Student: The target is the CRISPR-associated endoribonuclease Cas2 from Eubacteriales, with this sequence: METYLWDTEQEKNKKVYVLVIYDITDNKRRTKFAKYLNGYGFRVQKSAFEAKIEMVLYRKLLKEITKYIDTEEDSVRIYKIIGSGEVTLYGNNLEVVAEEFLII

The starting design is a 90-residue minibinder: DNLNEEDKEESLEWVKKLKSAVEMSMSLARKVGAPERIMKTLERALEKLRELEKVAREKDIRKVFKVIRELVEIQKELNRLVKEFKKANQ

This is the structural model for those sequences.
């Protein structure tokens, strides 16, 4: 058994903690967004969605979640905690560009 | 399940980068004479980033998520205050 194949399987099944913070203005779109995340096993905790999901599902989420977001009206932030921490931003984010101020 | 040791070290690196960025923002805000409300909000962000470093070492993902949510609220307030400051100086 090649080491590469074993490493690939372990990486594929690795779980990550994901936090989704959102501000979706349209009620119908927000409901569909929530239903979509619930299908991944996310649960709502204090105005955010939280889950522990496999890396494969996390990557699928990043590709598909844009279907549920209006980038001109909504803002969504997705935090991945395990590994190199990642923040992915969608839509009308709350970044105020003073060029020196960073977004969390 | 909590963060393992390697994941904790990587999480601390992006937090350290954010702390440095906030410190640079504070330096600029002083230089341009930003209102005290902006300075206090930046100070709160820095305090919360220090808290994030602490809780990340404690292997408690719920605490980490809580602190991140608090940082996002501070960021929202900062964005509003900076927007008002720039508008007032037009």
């Amino acid at each position: 058994m090649e080491t590469y194949l074993w490493d690939t399987e372990q990486e594929k099944n690795k779980k990550v903690y994901v936090l989704v913070i959102y501000d979706i203005t349209d009620n119908k779109r927000r409901t569909k967004f929530a239903k979509y995340l619930n299908g991944y096993g996310f649960r709502v905790q204090k105005s955010a969605f939280e889950a522990k999901i496999e890396m494969v599902l996390y990557r699928k989420l990043l590709k598909e979640i844009t279907k549920y977001i209006d980038t001109e009206e909504d803002s969504v932030r997705i935090y991945k905690i395990i590994g190199s921490g990642e923040v992915t931003l969608y839509g009308n984010n709350l970044e105020v560009v003073a060029e020196e101020f960073l977004i969390i | 399940d909590n963060l393992n040791e390697e994941d904790k070290e990587e999480s601390l690196e992006w937090v350290k980068k954010l702390k440095s960025a906030v410190e640079m923002s504070m330096s600029l805000a002083r230089k341009v004479g930003a209102p005290e409300r902006i300075m206090k909000t930046l100070e709160r962000a820095l305090e919360k980033l220090r808290e994030l470093e602490k809780v990340a070492r404690e292997k408690d993902i719920r605490k980490v998520f809580k602190v991140i949510r608090e940082l996002v609220e501070i960021q929202k307030e900062l964005n509003r205050l900076v927007k008002e400051f720039k508008k007032a100086n037009q």

All structures and binding outcomes here are computed predictions, with no experiments behind them.

Does the mutant with D to E at position 7 and S to L at position 25 sacrifice binding strength?

Tutor: Yes, predicted strength drops. In helix 1 of the starting binder, D7 rests on target I82, while S25 touches target F101 and hydrogen-bonds to the backbone of target E100. Leucine's side chain cannot make that bond, a possible cause, but the mutant has no reliable pose to check.

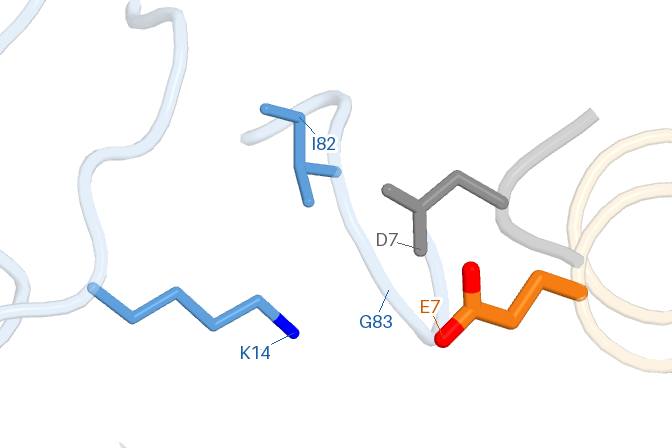
D to E at position 7, overlaid on the earlier pose near target K14, I82 and G83, with the old side chain gray, the new one orange and target residues blue. In every panel, a dashed line is a polar contact in that particular model; the discussion ignores those that don't recur across predictions.

Student: If the binder carried I to M at position 68, would its binding get stronger?

Tutor: Yes, it is predicted to get much stronger, and this becomes the current lead. In helix 3, I68 contacts target L19, Y79 and I81; methionine contacts I81 and I104. Binder R69 also gains target K46 and A48, while binder N79 loses target V96. The flexible side chain may let the helix settle differently.

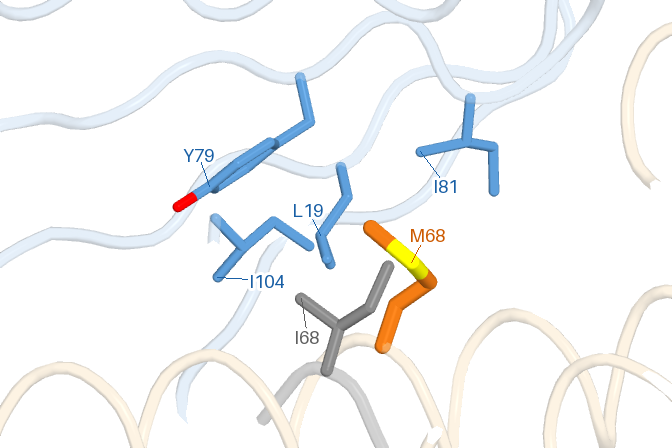
I to M at position 68, with target L19, Y79, I81 and I104.

Student: What's the verdict on V to L at position 22?

Tutor: Unfavourable, with weaker predicted binding. V22 in helix 1 sits against target I103, which leucine only grazes despite being larger. Shape seems to matter more than added bulk.

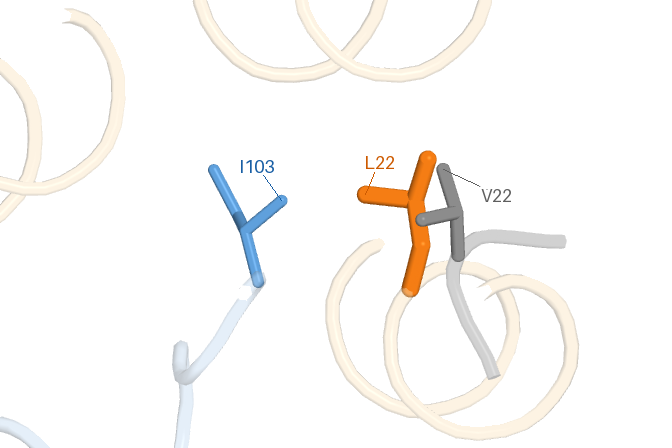
V to L at position 22, with target I103.

Student: Is L to K at position 18 with F to K at position 65 a gain or a loss, in your view?

Tutor: Seemingly a large loss, with no dependable pose predicted. L18 in helix 1 only brushes target I103, but F65 in helix 3 lies across target Y17, V18, L19, E50 and I81. That mostly hydrophobic strand surface probably suits a charge poorly, though either lysine could contribute.

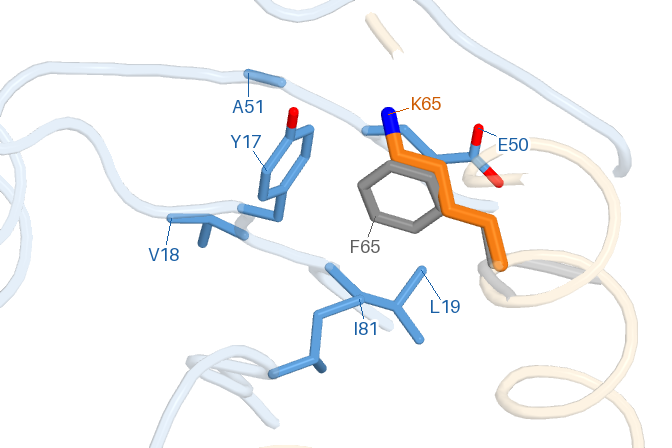
F to K at position 65, overlaid on the earlier pose near target Y17, V18, L19, E50 and I81.

Student: Does V to Q at position 64 improve binding, or is it a liability?

Tutor: It's a predicted liability. Either residue at this helix 3 position hardly reaches target I81. Binder W14 loses its contact with target S84, but the contacts offer no clear explanation.

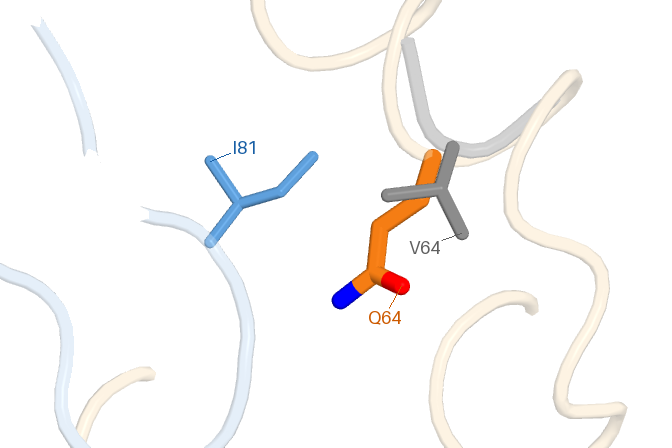
V to Q at position 64, with target I81.

Student: Could you estimate whether D to W at position 7 with L to V at position 71 strengthens, weakens or preserves binding?

Tutor: Weakens it greatly, by this prediction. Tryptophan keeps the contact with target I82, and valine in helix 3 meets target I104 more fully than leucine does. However, binder S25 loses its hydrogen bond to target E100, and binder W14 and L28 lose target S84 and F101 respectively. Helix 1 may be displaced, by either mutation.

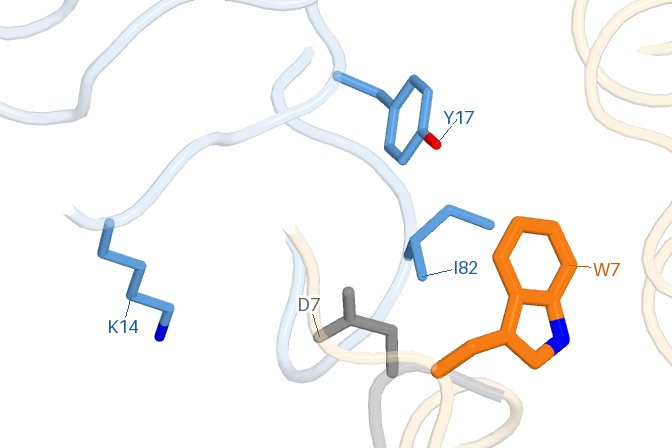
D to W at position 7, with target K14, Y17 and I82.

Student: Does S to Y at position 25 with N to M at position 79 sacrifice binding strength?

Tutor: Yes, predicted strength falls sharply, and the mutant cannot be placed with confidence. Tyrosine may be too large where S25 bonds to the target backbone, but the change to N79, which meets target E95 and V97 from helix 3, could matter too.

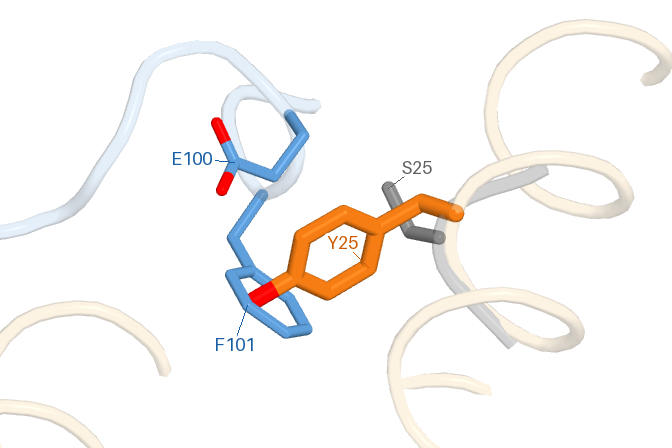
S to Y at position 25, overlaid on the earlier pose near target E100 and F101.

Student: If the binder carried D to E at position 7 and L to Y at position 28, would binding get stronger?

Tutor: Yes, modelled binding strengthens, and both mutations join M68 in the current lead. E7 keeps target I82 and adds contact with Y17 and a salt bridge to K52, plausibly through its longer reach. Y28 in helix 1 lies on target E100 and F101, as leucine does. Binder W14, A45 and L78 shed some contacts, and neither mutation can take sole credit.

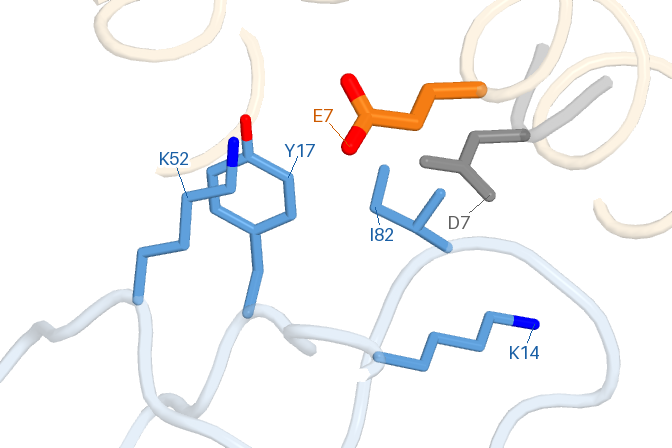
D to E at position 7, with target K14, Y17, K52 and I82.

Student: What's the verdict on W to L at position 14 with S to K at position 25?

Tutor: Unfavourable: computed binding is weaker. W14 in helix 1 covers target I81, I82 and G85, whereas leucine touches target W6 instead. Lysine trades the hydrogen bond to target E100 for bonds to the backbone of target E99 and L102. Losing the broad ring may outweigh those new bonds.

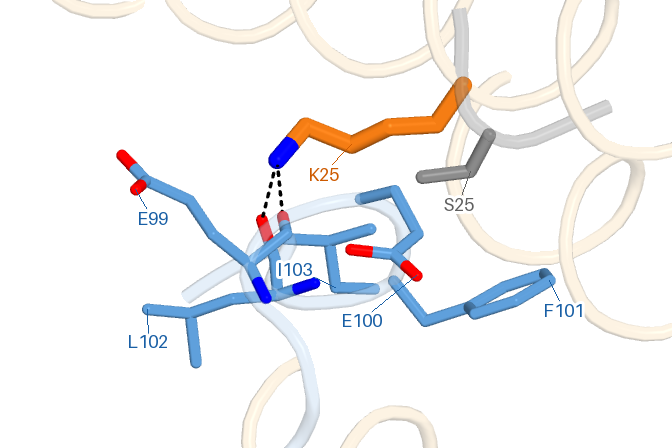
S to K at position 25, with target E99, E100, F101 and L102.

Student: Would you call K to V at position 86 a gain or a loss?

Tutor: Seemingly neither; the prediction is a wash, so the current lead stays. K86 in helix 3 has no stable target contact. Valine reaches target V97, as binder V82 and K83 now do, without evident benefit.

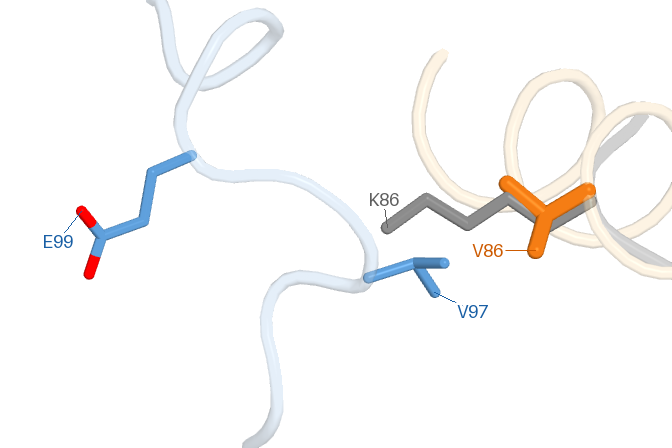
K to V at position 86, with target V97 and E99.

Student: Does W to Y at position 14 improve binding, or is it a liability?

Tutor: Neither; it's predicted to be neutral, and W14 stays. Tyrosine keeps target I81 and G85 but gives up I82, which binder E10 picks up. Another aromatic ring apparently serves about as well.

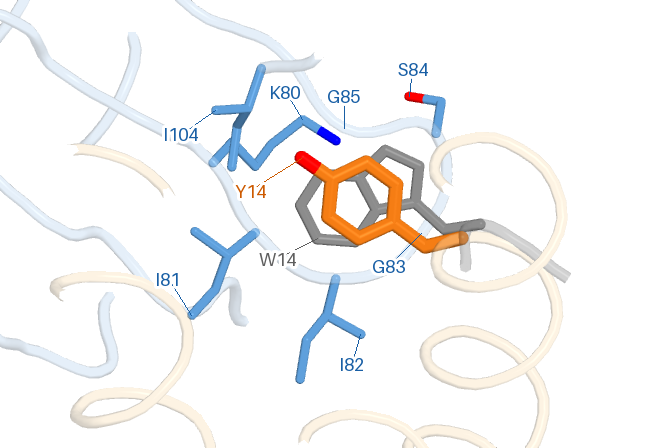
W to Y at position 14, with target I81, I82 and G85.

Student: What's your best estimate for S to T at position 11 with F to G at position 65?

Tutor: Binding weakens greatly, by this prediction, and no trustworthy pose emerges. S11 in helix 1 only skims target I82 and G83. Glycine removes the ring covering the target's strands and tends to destabilize helices, so it is the likelier cause, though it isn't tested alone.

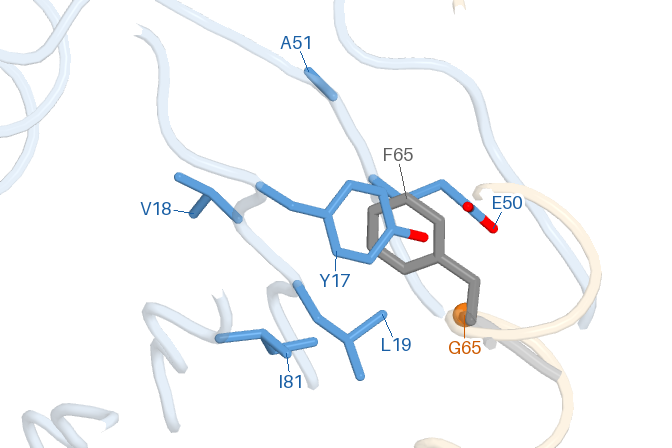
F to G at position 65, with target Y17, V18, L19, E50 and I81.

Student: Does E to D at position 10 with Y to L at position 28 sacrifice binding strength?

Tutor: Yes, a great deal of predicted strength. E10 in helix 1 forms a salt bridge with target K14. The shorter aspartate loses it, while adding contact with target I82 and a hydrogen bond to the backbone of target G83. Leucine still touches target E100 and F101, but binder Q75 loses target I104. The missing bridge and the missing ring may both count.

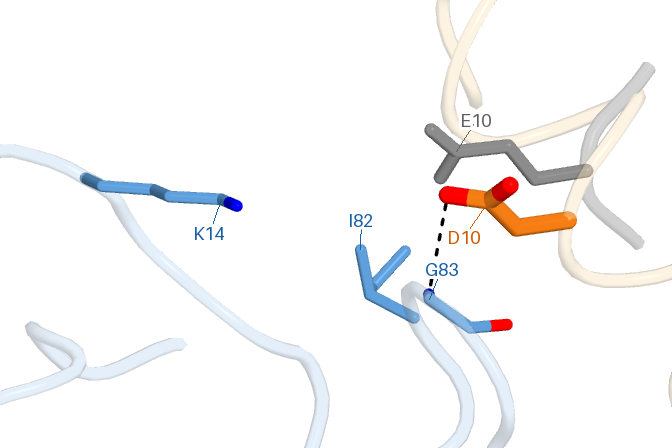
E to D at position 10, with target K14, I82 and G83.

Student: If the binder carried L to V at position 3 and S to N at position 25, would binding get stronger?

Tutor: No, it is expected to weaken considerably. L3, in the binder's opening loop, leans on target Y17 and I82; valine holds neither, and binder E7 also loses Y17. Asparagine keeps target F101 but bonds to the backbone of target L102 instead of E100. Either disturbance could be responsible.

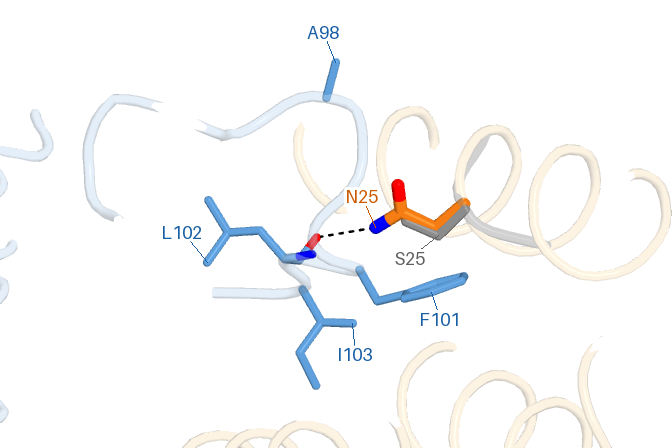
S to N at position 25, with the old binder overlaid on the new pose near target A98, F101, L102 and I103.

Student: What's the verdict on Y to L at position 28 with K to E at position 86?

Tutor: Very unfavourable, with far weaker predicted binding and an uncertain pose. Y28 lies on target E100 and F101, while K86 has no lasting partner. Both mutants that restore leucine fare badly, suggesting the ring matters, though glutamate might also be repelled by the target's acidic tail.

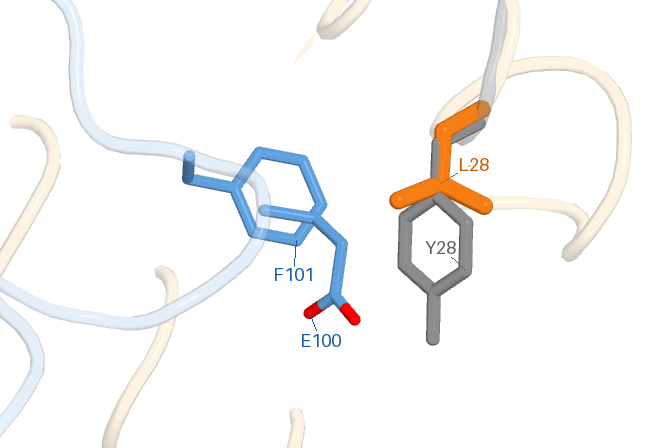
Y to L at position 28, overlaid on the earlier pose near target E100 and F101.

Student: Is W to L at position 14, on its own, a gain or a loss?

Tutor: Seemingly a loss in predicted binding. Leucine leaves target I81 and G85 and scarcely reaches I82, while binder L71 loses target I104. Since tyrosine is tolerated, this target loop appears to prefer a broad aromatic side chain.

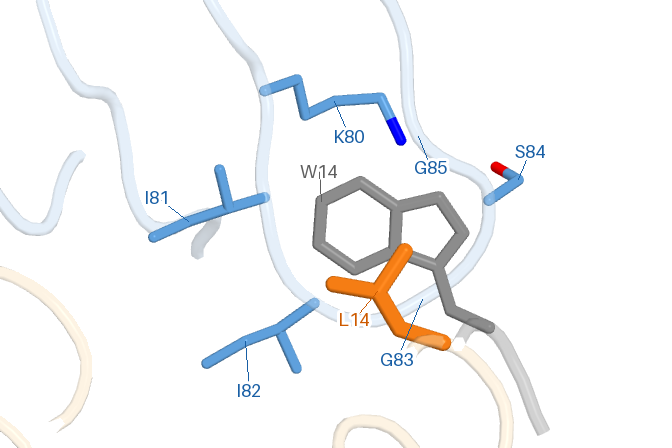
W to L at position 14, with target I81, I82 and G85.

Student: Does M to V at position 68 with R to E at position 80 improve binding, or is it a liability?

Tutor: It improves predicted binding, and both mutations enter the current lead. Valine keeps target I81 and exchanges I104 for L19. Binder W14 now reaches target I104, and the backbones of binder E10 and target G83 form a hydrogen bond. The smaller residue may allow closer seating. Position 80 in helix 3 has no persistent target contact either way, but its charge reversal could still contribute.

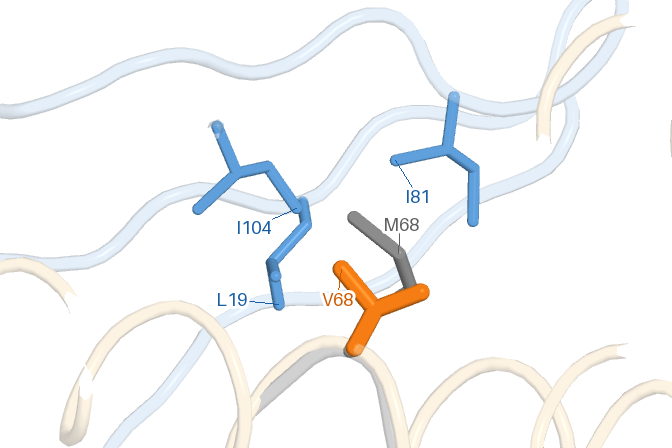
M to V at position 68, with target L19, I81 and I104.

Student: Could you estimate whether E to Q at position 10 with F to E at position 65 strengthens, weakens or preserves binding?

Tutor: Weakens it severely, by this prediction, leaving no credible pose. Glutamine lacks the charge for the salt bridge to target K14, and glutamate would put a negative charge on the hydrophobic patch beside target E50. Both plausibly hurt.

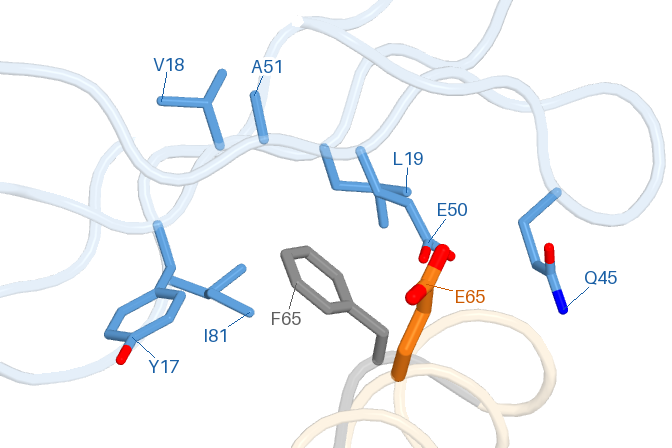
F to E at position 65, overlaid on the earlier pose near target Y17, V18, L19, E50 and I81.

Student: Which design is best overall?

Tutor: The current lead, predicted to bind far better than the start, with a confidently modelled interface. It carries D to E at position 7, L to Y at position 28, I to V at position 68 and R to E at position 80: DNLNEEEKEESLEWVKKLKSAVEMSMSYARKVGAPERIMKTLERALEKLRELEKVAREKDIRKVFKVVRELVEIQKELNELVKEFKKANQ

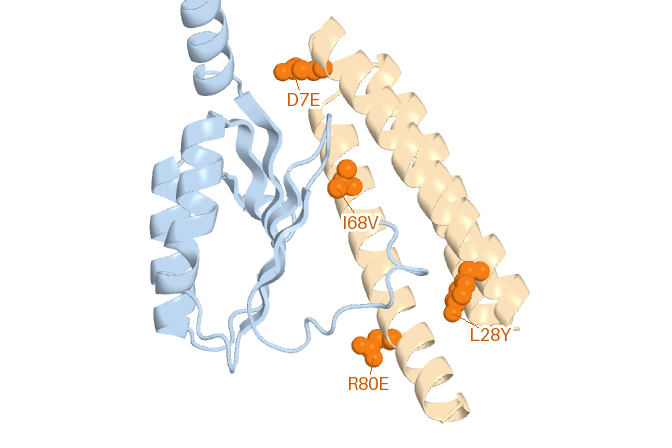
The final complex, with the target pale blue, the binder pale orange and side chains that differ from the start as orange spheres.

Student: What does this target want from a binder?

Tutor: The predictions favor hydrophobic cover for the target's strands around Y17, L19 and I81, supplied by binder F65 and position 68. There, methionine beats isoleucine, and valine paired with E80 does better still. Against the target loop from I81 to G85, they favor tryptophan or tyrosine at binder position 14. Nearby, they favor binder L3 and glutamates at positions 7 and 10, long enough to reach target K52 and K14.

Along the target's tail, they favor valine at binder position 22, a small hydrogen-bonding serine at 25 and tyrosine at 28, with binder Q75 also bonding to the target backbone. They argue against leucine at 14 or 22 and glutamine at 64. Charge or glycine at 65 and larger residues at 25 also look best avoided, though that evidence comes entirely from paired mutations.